Minibinder design against a DUF1963 domain-containing protein

The target is a DUF1963 domain-containing protein, or possibly one domain of it. Its site consists of strands rich in acidic and aromatic side chains, along with loops and the N-terminal segment.

Target sequence: MPMGHTVAFPLLRTTDLDAIFSLANRILALSVPDPRGGTEIWAEVSSRAELRRLLEAVPEAEVGEGYKEDAATSGDSPLPFGPGLLFMELPDPERALNAARAALGVHDRLEVYWDAFCWPEVPDLGLEWTWKYARLQVSLHHNGTDFGSPWTEDHTLFVHVGKEERAVWVAAQVGAEIIGEYTIC

The starting binder is helical and 68 residues long: SSLFLDIAARIAKALGEPVAKFARSMYHLYKDVIRKYPELKMTLKDFLKLAESMYKKGKFEEFIEYFE

The two are predicted to dock like this:
């Protein structure tokens, strides 16, 4: 395998933004905070106008200087290498829902990631605490773990783990269950 | 960010990987590296340059294994 891999398990599919972010927060409450990670909104952008609209919708986001330079360039020319990825780091993770809602006002699909945590130890299952493979994802208006899937009315929450046993445990703790096939990421 | 996407796209195309998936994987690897090795104070720019250098030397798999 060319890169480190997580296995992503879907736990909720819904049109309700409040419900899916509520579940995300309950899962994060099981975790051990890791200040070295963060909360991110990802979008696929293909033009300077799309980039500019997203940056204006989420002005609190921290982005690289290259994005700022591209957004400041006048016109609506294509980005240099075709459709690109924008990632916006949120300084306040408590604003993730508000930021996501604002971004969806100007863009069709997003992904929200949290990796400022470690999965806890679960001794009964032989699971040690780990920062590695610890990610939480909400795909907004698509049901995949990347932008290769088409637009949908609903959203999907994925837990990223190194072992299925952990995903089963997480789901049980928050009153959810695995609702579909996993994805190797 | 533009540099990140440029380098990631070049490597992804050479490896036959989907560009968006590869770029996301590279970014998360970078975040894992700075969490594991905070003393390096490696910037995303530093990481990308190292990744491209290792790729050009035919050592990209070794680069990935070193940080995993």

All structures and outcomes here are computed predictions, not experimental measurements. Each round edits the best design so far, called the parent, which is replaced only when a variant ranks better.

Round 1 is S2A/A23T/R35E. Binder S2 and A23 graze the target, while R35 forms a salt bridge with target D34, lies against R36 and W131, and hydrogen-bonds to the D115 and F117 backbone. The variant ranks worse, with no reliable pose. Glutamate probably repels D34, and it cannot donate arginine's hydrogen bonds.

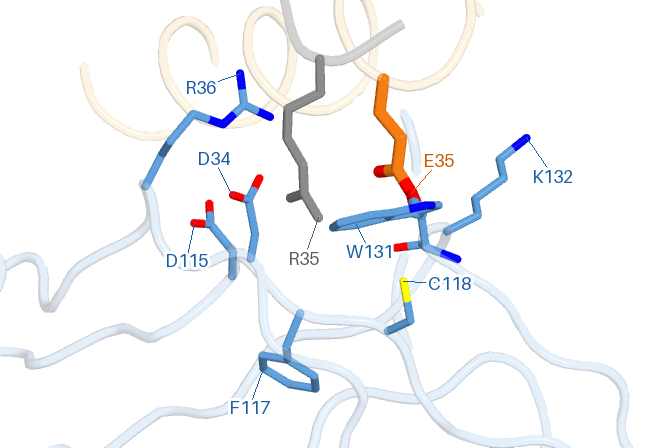
R35E, old side chain gray and new orange, with target D34, R36, D115 and W131 in blue. Each close-up shows one of several predicted models, with close polar atoms joined by dashes; the text goes by what most predictions agree on, which may be fewer bonds.

Round 2, Y27F/R35E, pairs that charge reversal with an edit to binder Y27, which hydrogen-bonds to target E40 and E89. It is predicted to diminish binding, and placement is again uncertain. Phenylalanine lacks the bonding hydroxyl, but R35E alone could explain the loss.

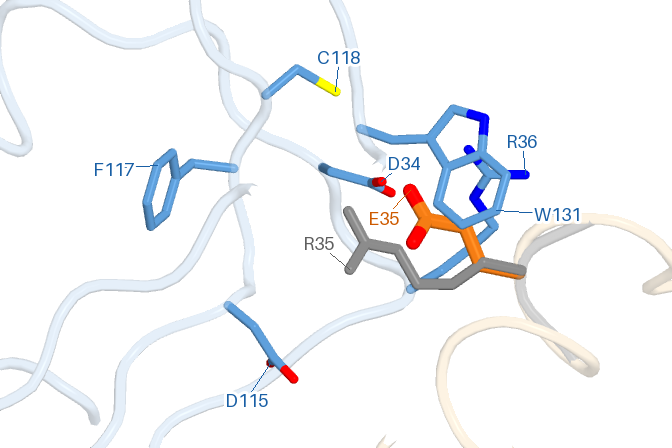
R35E, overlaid on the parent's pose, near target D34, R36 and W131.

Round 3 tries D6V/R24V/S25E. Binder D6 touches target F81, R24 bonds to E111 and Y113, and S25 meets M3. The design ranks worse and cannot be placed confidently, possibly because valine forfeits the E111 salt bridge.

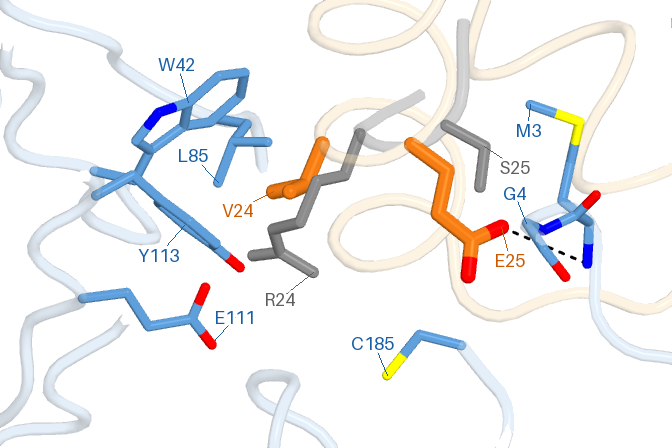
R24V/S25E with target M3, E111 and Y113.

Round 4, R24K/S25D/E68Q, revisits two of those positions and adds binder E68, which contacts target G4 and K132. The modelled interaction gets stronger, making this the parent. Binder K24 keeps the E111 and Y113 bonds and adds W42 and the T145 backbone. D25 stays against target M3, and Q68 bonds to the P2 and M3 backbone. Lysine may fit better while preserving the charge, though its share is not isolated.

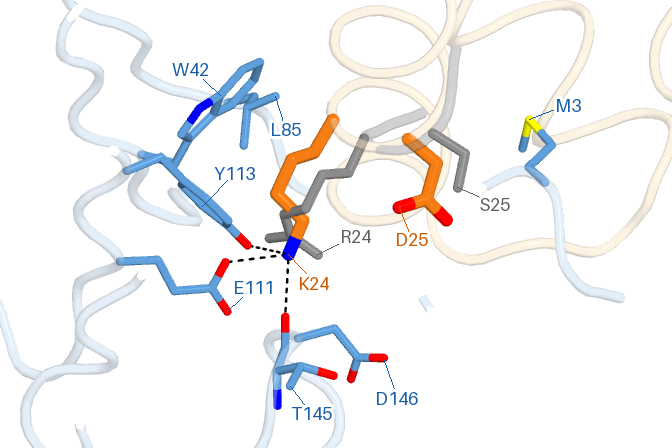
R24K/S25D with target M3, W42, E111, Y113 and T145.

In round 5, K13S/K31T replaces one lysine that brushes target F81 and another that pairs with E40 and D115. Predicted binding is about unchanged, and the parent stays. Binder S13 has no lasting contact, while T31 hydrogen-bonds to D115, perhaps offsetting the lost salt bridges.

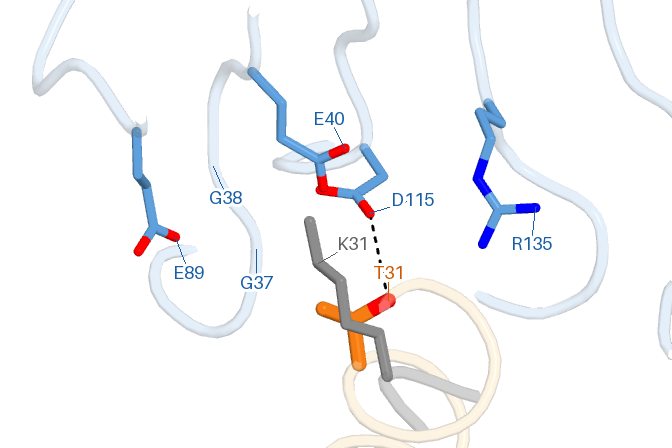
K31T with target E40, E89 and D115.

Round 6 is S2H/Y27N/K36M. Binder S2 skims target residues 64–66, Y27 rests on E40, W42 and F87 and bonds to E89, and K36 touches W131. The variant ranks worse. Binder H2 reaches target Y67, D70 and P80, and M36 keeps W131. N27 retains E40 and W42 but loses F87 and E89, suggesting it is too short.

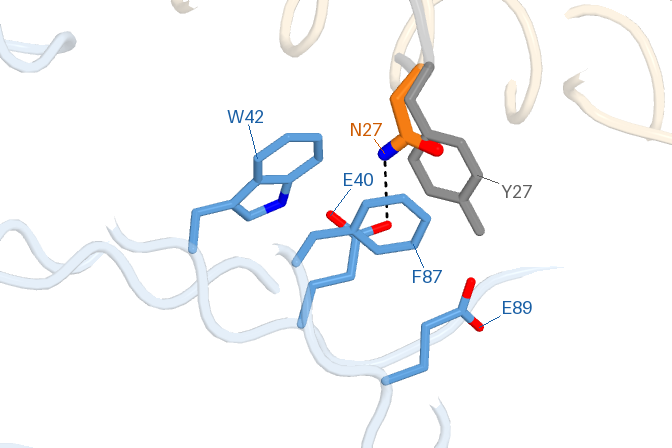
Y27N with target E40, W42, F87 and E89.

Round 7, S2Q/L29V/R35K, changes binder S2, L29 at the edge of target M3, and the arginine facing D34. The modelled interaction gets weaker. Yet binder Q2 gains a bond to target D70, V29 meets M3, and K35 keeps arginine's partners. The contacts do not explain the drop.

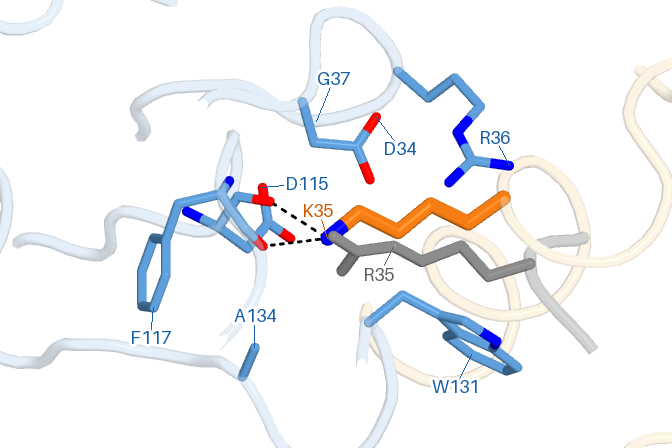
R35K with target D34, D115, F117 and W131.

Round 8 brings L5F/K24G/Y27P. Binder L5 sits against target L85, while K24 and Y27 both touch W42. This ranks far worse, with no dependable pose. Glycine and proline remove well-connected side chains and probably destabilize the binder's second helix.

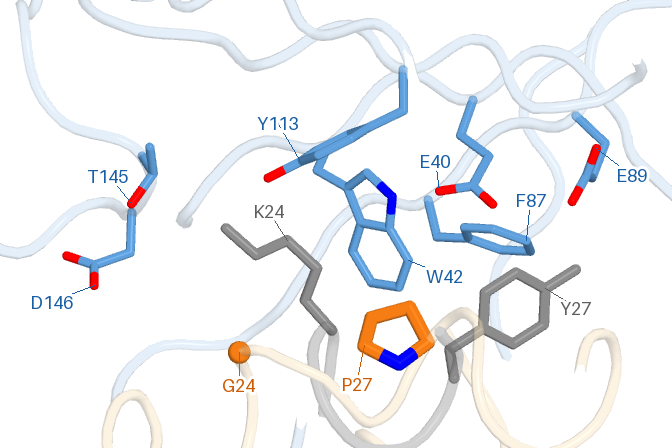
K24G/Y27P, overlaid on the parent's pose, with target W42, F87 and Y113.

Round 9 tests H28R/M42L/F67Y. Binder H28 bonds to target E40 and lies against Y113 and R135, while M42 and F67 lack stable contacts. The edits are predicted to diminish binding. Binder R28 pairs with E40 but puts positive charge beside R135, a plausible penalty, and binder A20 and K21 lose contacts.

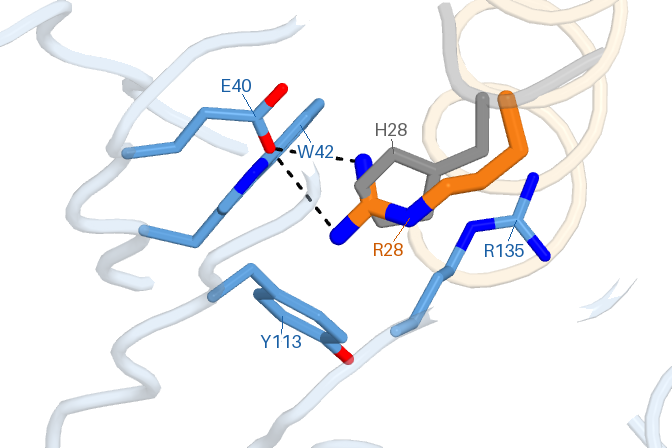
H28R with target E40, Y113 and R135.

Round 10, K24A/D32P, edits the salt-bridge partners of target E111 and R135. Predicted binding falls sharply, and the pose is unresolved. Neither new residue is charged, and proline likely distorts the helix.

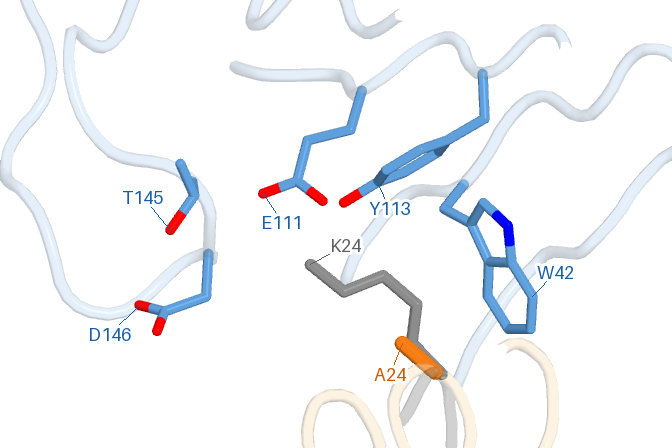
K24A, overlaid on the parent's pose, with target W42, E111 and Y113.

Round 11 is A9T/A23L/D32L. Binder A9 touches target F81, A23 grazes W42 and L85, and D32 pairs with R135. The result ranks worse. Binder T9 only skims F81, L23 meets L85, and L32 lies on W131. That packing may not repay the lost salt bridge.

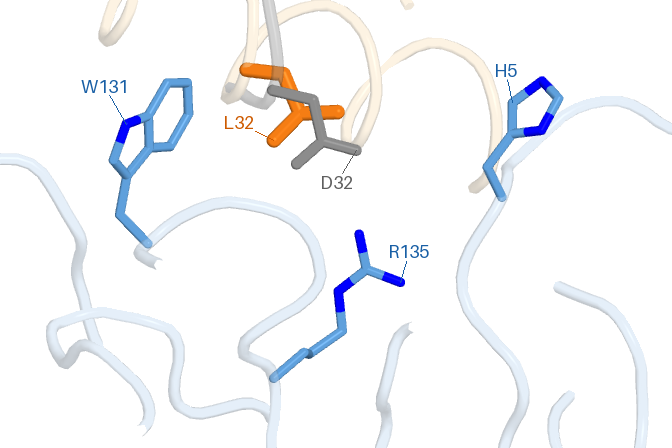
D32L with target H5, W131 and R135.

Round 12, V19I/H28E/K36Y, alters residues that respectively brush target P83, bond to E40 and touch W131. The modelled interaction gets much weaker, and no trustworthy pose emerges. Repulsion between binder E28 and target E40 is one possible cause.

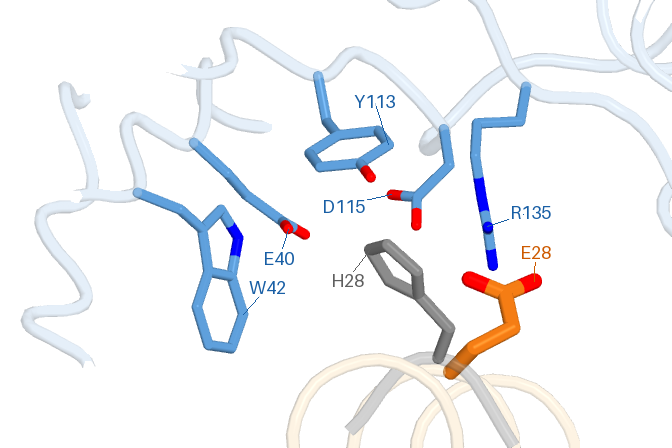
H28E with target E40, Y113, D115 and R135.

In round 13, K13I/F22W changes the lysine near target F81 and a phenylalanine against M3. The pair ranks worse. Binder I13 has no steady partner and W22 still touches M3, so the contacts offer no clear reason.

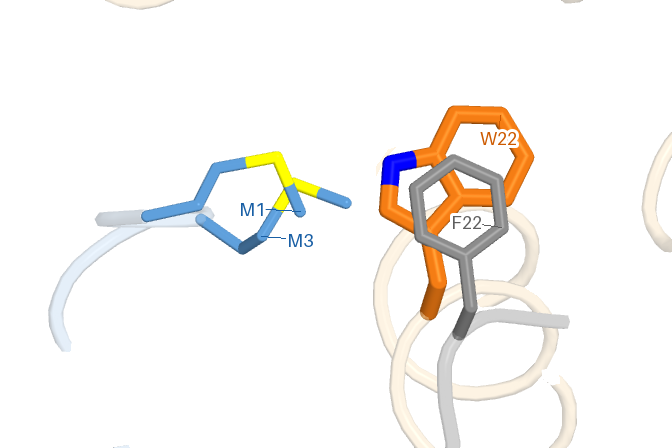
F22W with target M1 and M3.

Round 14, K13N/Y55F, edits that lysine again, along with binder Y55, which has no persistent target contact. The edits are predicted to boost binding and are carried forward. Neither new residue holds a target contact, leaving the gain unexplained.

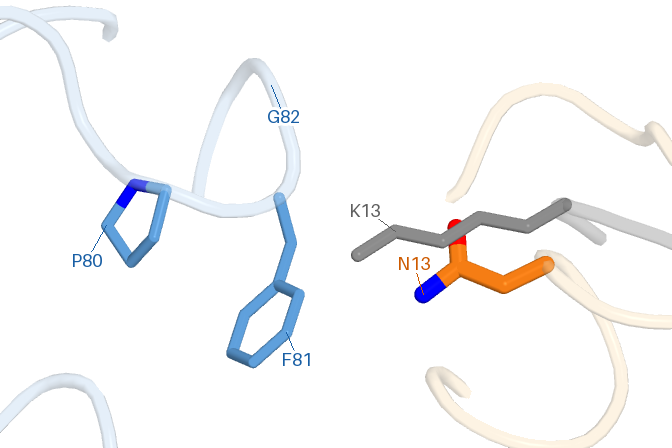
K13N with target P80, F81 and G82.

Round 15 tries D6Q/R35Q. Binder D6 now contacts target G64 and E65, and R35 retains its network around D34. The modelled interaction gets weaker. Binder Q6 shifts to target F81, while Q35 contacts only D34. Losing the salt bridge, backbone bonds and W131 packing probably contributes.

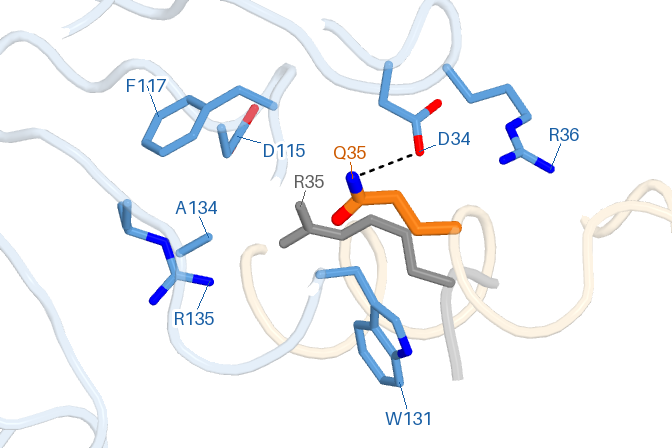
R35Q with target D34, D115, F117 and W131.

Round 16 is K36E/L44K. Binder K36 rests on target W131, and L44 has no regular partner. The variant ranks better and becomes the parent. Binder K44 forms a salt bridge with target E62, E36 grazes W131 and K132, and binder A20, A23 and F60 gain packing. Better charge matching at either edited position could be responsible.

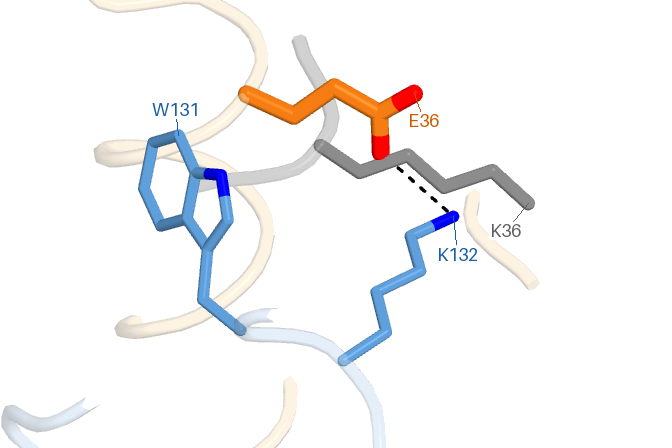
K36E with target W131 and K132.

Round 17 makes A20S/M42L/E65K. Binder A20 touches target F147, while the other two lack steady contacts. The modelled interaction gets stronger, and all three edits are kept. Binder S20 hydrogen-bonds to target E44, a plausible source of the gain, though L42 and K65 could act indirectly.

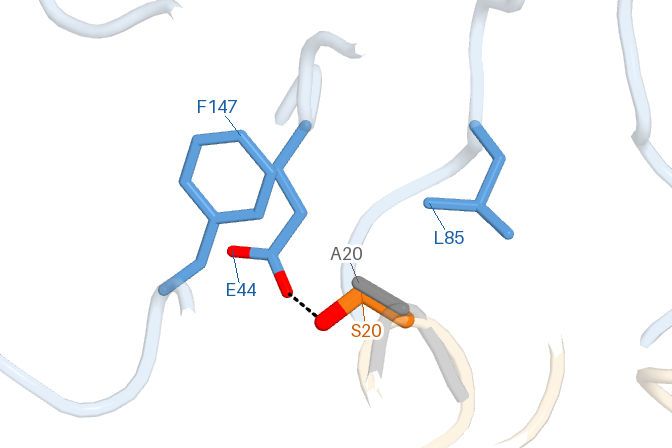
A20S with target E44, L85 and F147.

The round 17 design is the best overall, ranking far better than the start with a confidently predicted interface. It carries K13N/A20S/R24K/S25D/K36E/M42L/L44K/Y55F/E65K/E68Q.

Final sequence: SSLFLDIAARIANALGEPVSKFAKDMYHLYKDVIREYPELKLTKKDFLKLAESMFKKGKFEEFIKYFQ

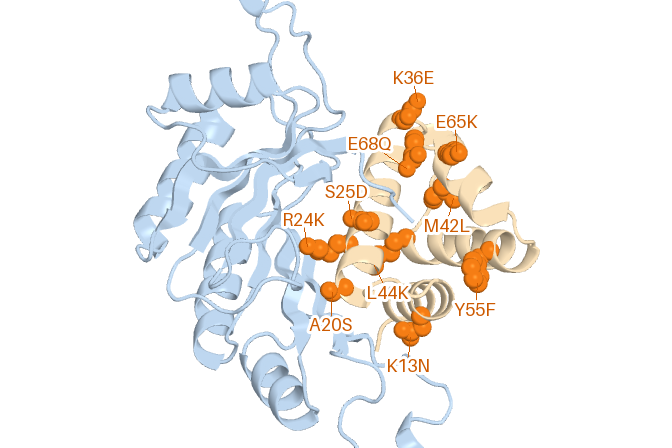
The final complex, target pale blue and binder pale orange, with side chains that differ from the start as orange spheres.

The predictions favor an interface carried by the binder's second helix, although the edits come in groups, so each preference is an inference. Binder position 24 suits lysine facing target E111, and 27 suits tyrosine spanning W42, F87 and E89. Histidine fits at 28, between the opposite charges of target E40 and R135. Position 32 suits aspartate facing R135, and 35 suits arginine reaching D34, W131 and nearby backbone.

Around this core, the best model keeps binder L5 against target W42, L85 and F87, and gathers hydrophobic binder F22, M26, F60 and I64 around target M3. A small hydrogen-bond donor at binder position 20 and a positive charge at 44 accompany gains, while 31 appears to tolerate threonine.

The predictions disfavor variants with proline or glycine in the second helix, an uncharged residue at 24 or 32, arginine or glutamate at 28, or any tested replacement of binder Y27 or R35, even lysine at 35.